# Tuning a minibinder against a SapC family protein

The target is a SapC family protein from Sulfurimonadaceae, and the sequence used here may represent just one domain of it.

Target sequence: MYQNVEPINSIAHLKCGIKEINSFAYAKELIHAPITVAEFYESCKDYPIVFAKDASESWSALALIGFKEKENLFIDDKGIWEKNRYIPAFIRRYPFIFVAQEGSEELTLAFDITCKEENCKTAERCFFDEDAKATPFLQGIMSFLTQFQNDAKATAEFIKQLDDWELLEARMANIVTPTGETFTLNGFYVINEEKLRHIGKKKKEEINAKNAIPLITAHLISLSNIQRFGNR

The binder is a 73-residue minibinder with three helices at the interface.

Starting design: MKFDYDDDELEFILIVAREFGDLILEVLKTKEDFEEFIQFAIELFKKYRDDGHPDIEEMIEEVREWLEKKRRR

Structure prediction before any mutation:
């Protein structure tokens, strides 16, 4: 997805911006995308929502967007995202990303320089104004990425709570195409409905206090989208 | 929003989520829509239990009608 990421600064990038991005081709090989709990209600109609751990033992929620290796089901051969589908914020943040600088825990705004426009002519996509101050465009990017990062932390905490309630189970999904080919999706977790039905009174009070039932419902309903993958 | 439900009401929510998953996905678009649906399901189940006639088929049909009314909007 990202090719060559460099920090944005007012010295090196004073007259820079980004090229117009008319395509999601940069996401054409993704088969899942991280989503936040704020995105569940829009995502559940289009994608199965599942849970997974990364290598650092952090939980994330994933929208499943493909079942064949390196094939995003929702992007056509022209790089157009399928109409009337929610596009995850993780996809929409491209070409921007926060990076850690060497020797620092602080995060810096960076971008994929393959999208760099050296002499930015369209003020709506330029990083800095004539006084070397961040434009409303760059400020909006910073705000979006900050919100996304905060929402990702809240999502990890929510899923950790599901795990602490002992509601998560590892699952595999088998996809059978109309031609009879079979594919297996694994390495993810879902909520076990039987455990949820038999959850103890104290945990049930905690679930309700955290207003978790709408999120759990959206997640469970989203799983019906898995069968639609096989019908594509 | 906090919901007031017992084990039977939670089970009913899970049953209707499975029965109407595709219709729910078509009709409910926002967090508020999902909260409204959950509250409706809870109140519907309480109504039938209070009347002494827990008829699951009638409750399922009322859920269908509620969702169909939402879809026509």
């Amino acid at each position: 997805m990202y090719q060559n990421v460099e920090p944005i600064n007012s010295i090196a990038h004073l007259k820079c911006g980004i090229k117009e991005i008319n395509s999601f081709a940069y996401a054409k090989e993704l088969i899942h995308a991280p989503i936040t709990v704020a995105e569940f209600y829009e995502s559940c109609k289009d994608y199965p929502i599942v849970f997974a751990k990364d290598a650092s033992e952090s939980w994330s929620a994933l929208a499943l967007i493909g079942f064949k290796e390196k094939e995003n089901l929702f992007i056509d051969d022209k790089g157009i995202w399928e109409k009337n589908r929610y596009i995850p914020a993780f996809i929409r943040r491209y070409p921007f990303i926060f990076v850690a600088q060497e020797g620092s825990e602080e995060l810096t705004l960076a971008f994929d320089i393959t999208c760099k426009e050296e002499n930015c002519k369209t003020a709506e996509r330029c990083f800095f104004d004539e006084d070397a101050k961040a434009t409303p465009f760059l400020q909006g990017i910073m705000s979006f990425l900050t919100q996304f990062q905060n929402d990702a932390k809240a999502t990890a905490e929510f899923i950790k709570q599901l795990d602490d309630w002992e509601l998560l189970e590892a699952r595999m999904a088998n996809i059978v195409t109309p031609t009879g080919e079979t594919f297996t999706l694994n390495g993810f977790y879902v909520i076990n409905e039987e455990k949820l039905r038999h959850i103890g009174k104290k945990k049930k009070e905690e679930i309700n206090a955290k207003n978790a039932i709408p999120l759990i419902t959206a997640h469970l309903i989203s799983l019906s989208n898995i069968q639609r993958f096989g019908n594509r | 929003m906090k919901f007031d439900y017992d084990d039977d009401e939670l089970e009913f929510i899970l049953i209707v989520a499975r029965e109407f998953g595709d219709l729910i996905l078509e009709v409910l678009k926002t967090k508020e829509d999902f909260e409204e649906f959950i509250q409706f399901a809870i109140e519907l189940f309480k109504k039938y239990r209070d009347d002494g006639h827990p008829d699951i088929e009638e409750m399922i049909e009322e859920v269908r009608e509620w969702l169909e009314k939402k879809r026509r909007r």

The site on the target is mostly helical. Y41, C44 and K45 lie beside a largely nonpolar stretch that includes I213, P214, T217, A218 and I221, with charged residues such as E193, R197, K204 and R228 nearby. All structures here are modelled, and every effect on binding is a computer's judgement of the predicted interface, with nothing measured. Each round applies its substitutions to the running best.

## Round 1: R18→A + K29→M + F34→L

In the binder, R18 of helix 1 forms a salt bridge with target E193, loop residue K29 grazes Y41, and F34 of helix 3 rests against Y41, C44, T217 and A218. The variant ranks far worse, and the model cannot place it with confidence. Removing a salt bridge while shrinking a well-surrounded aromatic ring is plausibly too much, though the individual costs are unknown.

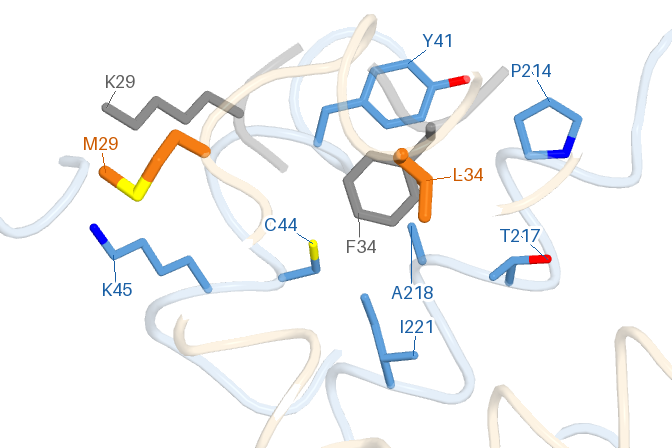
F34→L and K29→M near target Y41, C44, T217 and A218, with old side chains gray, new ones orange and target residues blue. Throughout, dashed lines are the polar contacts of just the one model drawn; only those that persist from model to model count as bonds in the text.

## Round 2: D7→L + R18→Q + D22→N

These substitutions neutralize the binder's D7, R18 and D22, which pair with target K204, E193 and R228 respectively. Predicted binding is essentially unchanged, so the starting design stays. L7 finds no lasting partner, but Q18 hydrogen-bonds to E193, N22 makes a backbone hydrogen bond with R228, and the binder's D8 takes over K204. These replacements probably cover for the lost salt bridges.

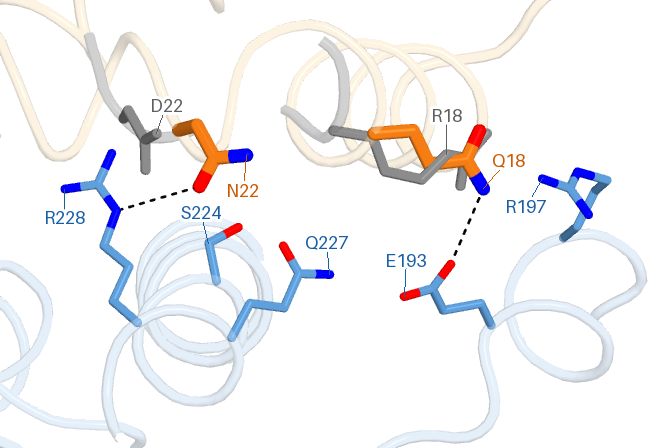
D22→N and R18→Q, with target E193, R197 and R228.

## Round 3: L10→M + K31→Q

The binder's L10, in helix 1, leans on target L196, while K31, in helix 3, lies against Y41. This pair is predicted to boost binding and becomes the running best. M10 keeps L196 and reaches I213, which the binder's F3 now touches too, while Q31 stays on Y41. Methionine's longer, flexible chain may fill this nonpolar patch better, although Q31 could share the credit.

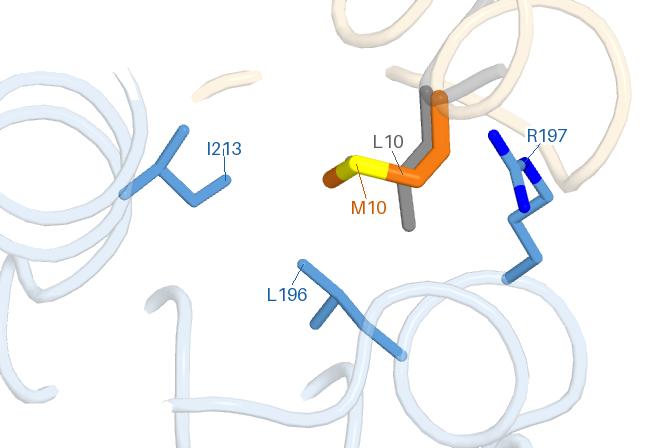
L10→M beside target L196, R197 and I213.

## Round 4: F3→M + L25→I + K29→R

F3, in the binder's N-terminal loop, covers target I213 and P214. L25 in helix 2 meets C44, K45 and I221, and K29 skims Y41 and E42. The combination comes out behind in the prediction. M3 loses I213, and R29 brings its positive charge close to target K45; either could hurt. I25 keeps leucine's partners.

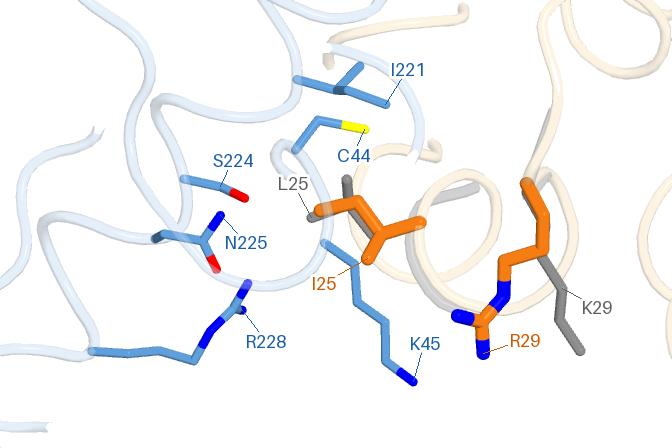
L25→I and K29→R, with target C44, K45 and I221.

## Round 5: G21→P

The binder's G21, in helix 2, makes only glancing contact with target I221. With proline here, the design is far more likely to bind, by the model, and takes over as the running best. P21 settles against target S224. The ring adds surface where glycine has no side chain, and its restricted backbone may also steady this early part of the helix.

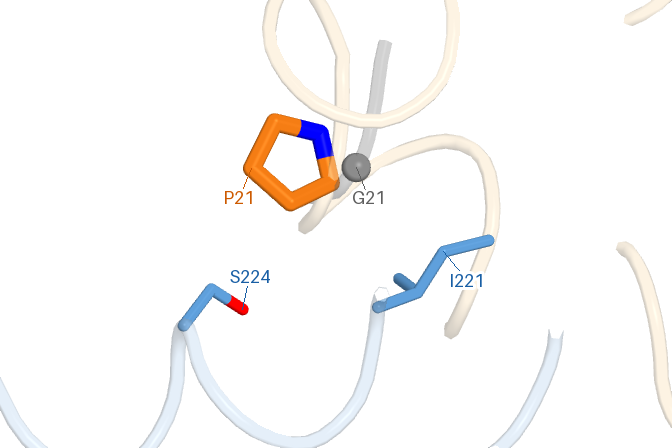
G21→P next to target I221 and S224.

## Round 6: R18→N + P21→Q

Here the binder gives up R18, the partner of target E193, and the proline resting on S224. Predicted binding is sharply reduced. N18 makes no stable contact, and the binder's M10, L14 and A17 lose their contacts with R197, E193 and I221 respectively. Q21 still touches S224, so proline's rigidity may matter more than that contact. Asparagine may also be too short for E193, which glutamine reached in round 2.

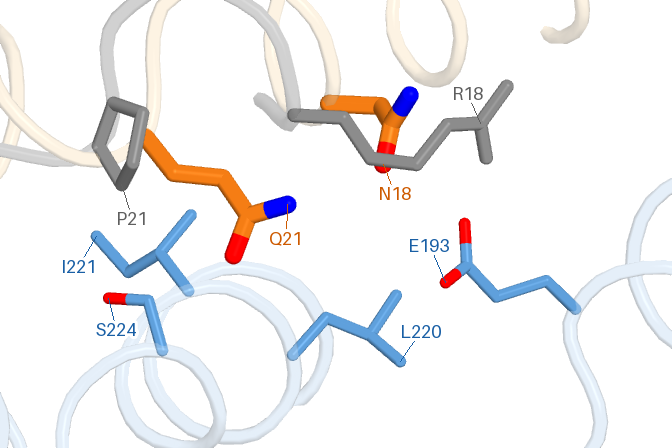
P21→Q and R18→N, with target E193, I221 and S224.

## Round 7: L14→I

In the running best, L14 of binder helix 1 lies against target E193. Its isomer ranks worse. I14 actually touches more of the target, adding L196 and R197, so the contacts do not explain the result. One possibility is that a β-branched side chain sits less comfortably in this helix.

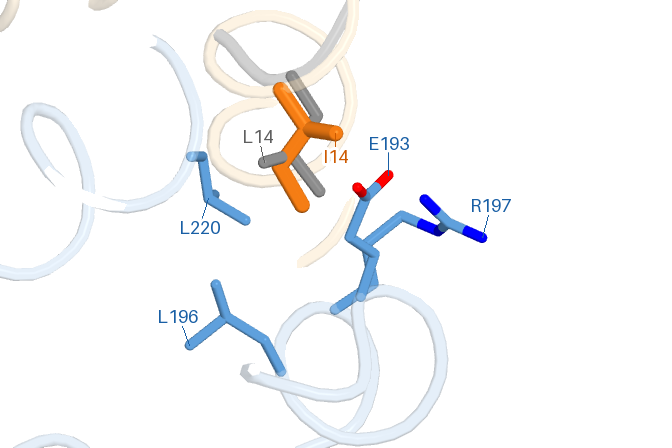
L14→I among target E193, L196, R197 and L220.

## Round 8: K2→N + E11→D + L25→K

On the binder, K2 contacts target N208, E11 lies along R197, and L25 sits among C44, K45 and I221. Together the substitutions are predicted to diminish binding. N2 only brushes N208, while D11 gains a salt bridge with R197. K25 hydrogen-bonds to S224 and N225, but leaves C44 and approaches the positive R228. That repulsion and the lost nonpolar contact may outweigh the new bonds.

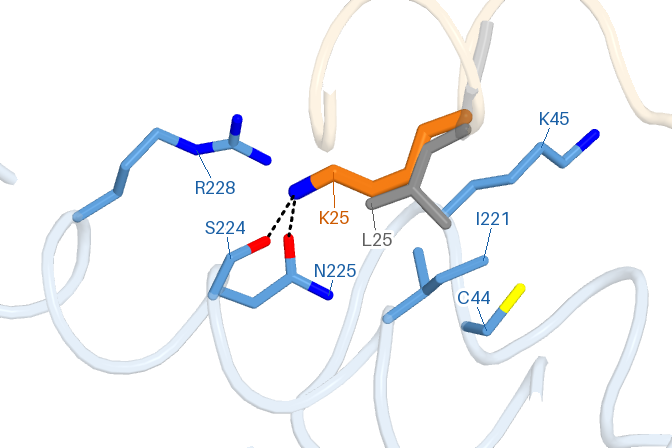
L25→K, with target C44, K45, I221, S224, N225 and R228.

## Round 9: K2→D + F37→R

The binder's K2 rests on target N208, and F37 in helix 3 has only marginal contact with T217. The variant falls far behind in the prediction, with no reliable bound arrangement. Since F37 hardly meets the target, it may chiefly support the binder's own core, where arginine would be disruptive. The charge reversal at position 2 could also contribute.

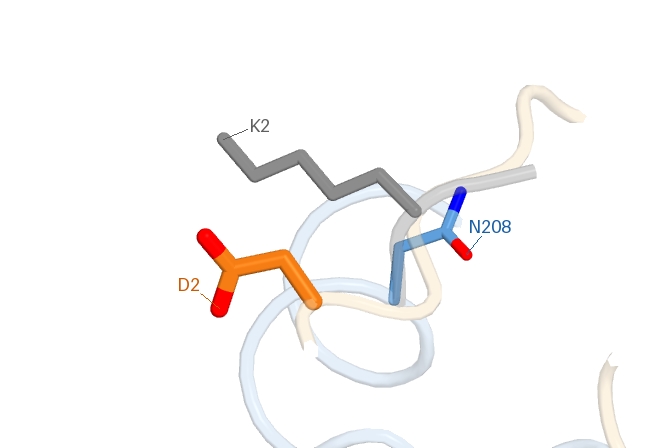
K2→D near target N208, with the variant laid onto the earlier design's pose.

## Round 10: D6→S + D7→S + L25→Q

Binder D6 is just within reach of target K204, D7 forms a salt bridge with it, and L25 occupies the patch of C44, K45 and I221. By the model, this variant is much less likely to bind. Both serines make only faint contact. Q25 hydrogen-bonds to S224, N225, R228 and the backbone of C44 and I221. As in round 8, polar bonds may be a poor exchange for leucine's packing, though losing the acids near K204 could matter too.

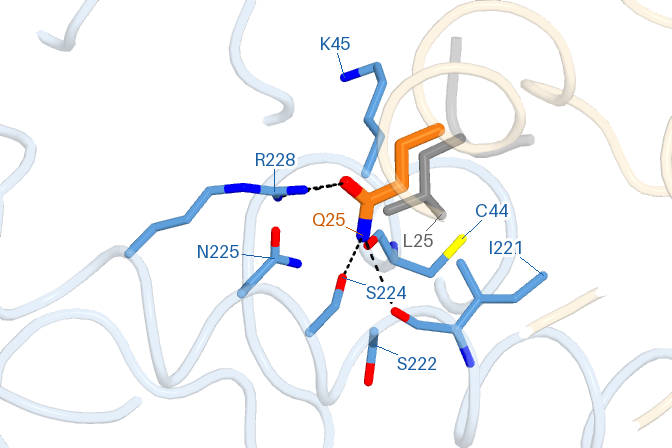
L25→Q surrounded by target C44, K45, I221, S224, N225 and R228.

## Round 11: M10→K + A17→M + I24→T

The binder's M10 lies over target L196 and R197, while A17 and I24 both touch I221. The result ranks far worse, and the binder shifts on the target. K10 scarcely reaches L196 and I199, M17 spreads across T217, L220 and I221, and T24 keeps I221. The N-terminal loop loses contacts with N208 and I213. A charge on the nonpolar patch is a likely culprit, but the bulkier M17 might also displace the binder.

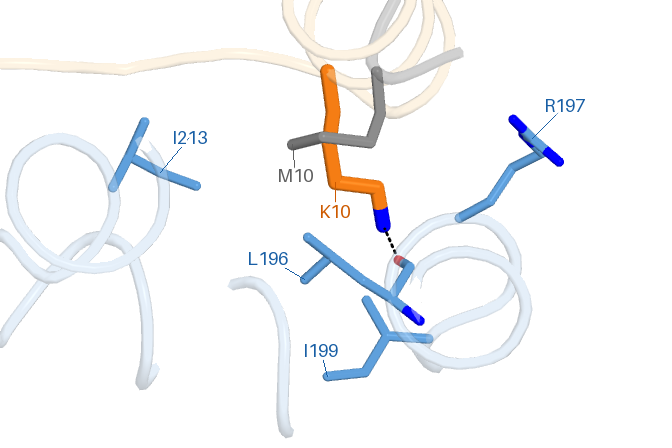
M10→K, with target L196, R197, I199 and I213.

## Round 12: F3→L

Binder F3 lays its ring on target I213 and P214 and makes a backbone hydrogen bond with N208. This substitution alone greatly reduces predicted binding. L3 retains just a slight touch on N208. The broad ring seems to anchor the loop, backbone bond included, which also fits methionine's loss of I213 in round 4.

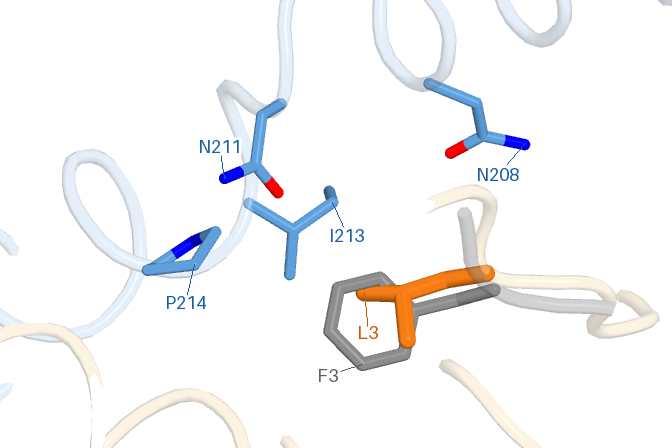
F3→L beside target N208, N211, I213 and P214.

## Round 13: D7→E + I13→L + K29→H

In the binder, D7 pairs with target K204, I13 of helix 1 has no consistent target contact, and K29 grazes Y41. Predicted binding is improved, and all three substitutions enter the running best. E7 switches to target H198, lying against it and forming a hydrogen bond, while the binder's Y5 gains a backbone hydrogen bond with K204. L13 lightly touches I213 and T217, as H29 does Y41 and E42. Glutamate's extra reach is an attractive explanation, but it is not tested alone.

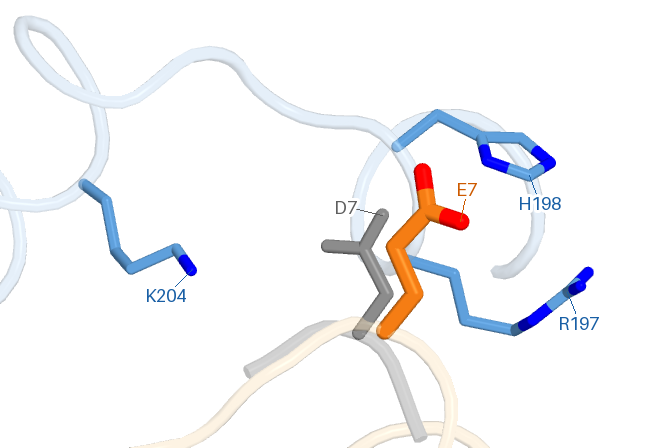
D7→E, with target R197, H198 and K204.

## Round 14: K2→N

The binder's K2, which lies against target N208, now changes by itself. The variant ranks about the same, and lysine stays. N2 keeps the contact, so a positive charge appears unnecessary here. That points toward the other substitutions as the cause of the loss in round 8.

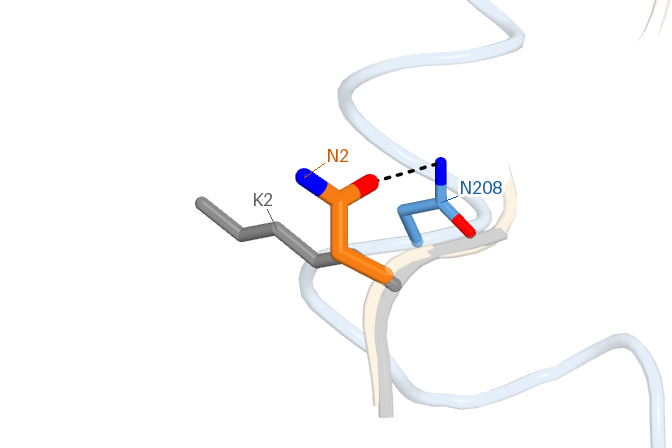
K2→N next to target N208.

## Round 15: M1→S + E7→D

Binder M1 makes a backbone hydrogen bond with target N211, and E7 engages H198. This pair is predicted to diminish binding greatly. S1 has no persistent contact, and D7 returns to K204. The binder also loses Y5's backbone bond to K204, F3's contact with I213 and M10's with R197. The N-terminal region appears to loosen, perhaps because the shorter acid no longer holds H198.

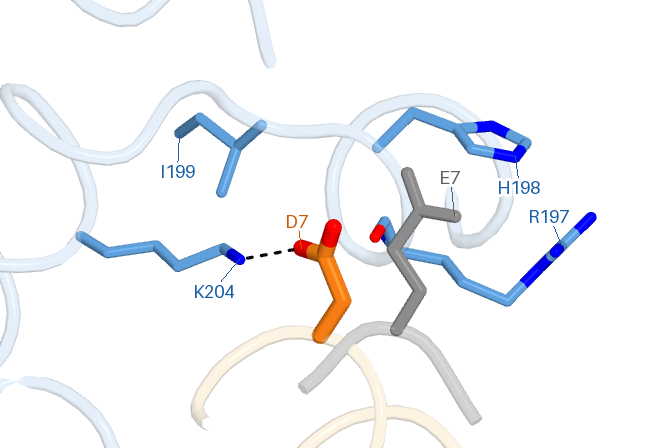
E7→D among target R197, H198, I199 and K204.

## Round 16: M1→S + K2→N + A17→I

The binder's M1 bonds to target N211, K2 touches N208, and A17 sits against I221. The prediction comes out level, leaving the running best in place. S1 and N2 only skim N208, while I17 adds L220 to its contact with I221. Tolerance of S1 here suggests that E7→D drives the loss in round 15, unless I17 is compensating.

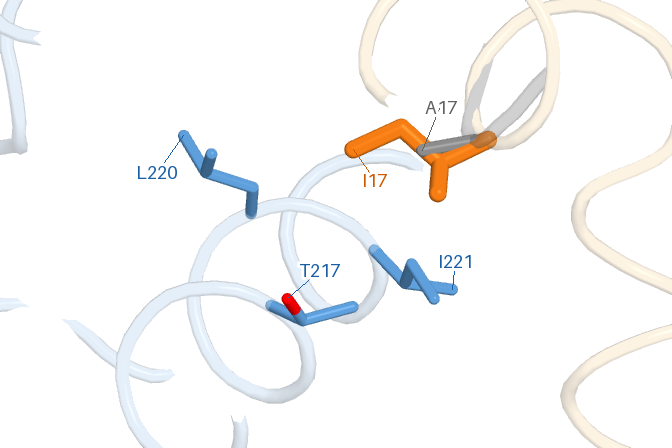
A17→I, with target T217, L220 and I221.

## The final design

The overall best is the design from round 13, carrying D7→E + L10→M + I13→L + G21→P + K29→H + K31→Q. It ranks far better than the start, and its interface is predicted with confidence.

Final sequence: MKFDYDEDEMEFLLIVAREFPDLILEVLHTQEDFEEFIQFAIELFKKYRDDGHPDIEEMIEEVREWLEKKRRR

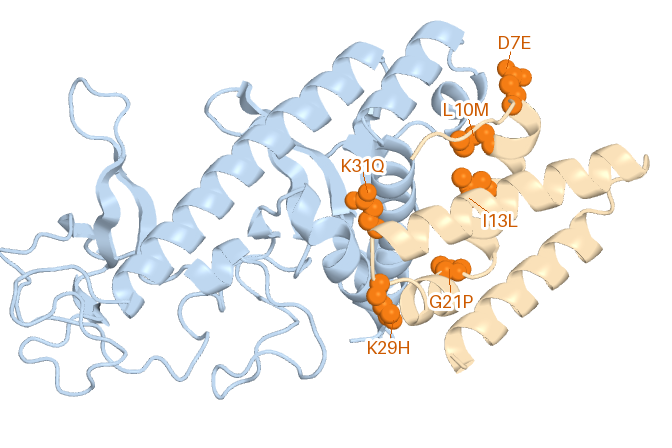
The whole final complex, with the target pale blue, the binder pale orange and side chains that differ from the start as orange spheres.

## What this target wants from a binder

The predictions favor a nonpolar center. The clearest evidence, from single substitutions, supports binder F3 over target I213 and P214, P21 against S224, and leucine over isoleucine at binder position 14. Combined substitutions give more tentative support to binder M10 on target L196, L25 on C44, K45 and I221, and F34 between Y41 and T217. The binder's I24 and I38 complete this surface, against I221 and I213 respectively.

Around the edge, the model seems to value reach: glutamate at binder position 7 for target H198, and arginine or possibly glutamine at 18 for E193. Binder position 2 accepts asparagine, and 17 appears to have room for isoleucine.

The predictions argue against shrinking F3 and, less certainly, against shrinking F34, replacing P21, putting charged or polar side chains at binder positions 10, 25 or 37, or bringing positive charge close to target K45 or R228. Extra contacts and hydrogen bonds do not by themselves improve predicted binding.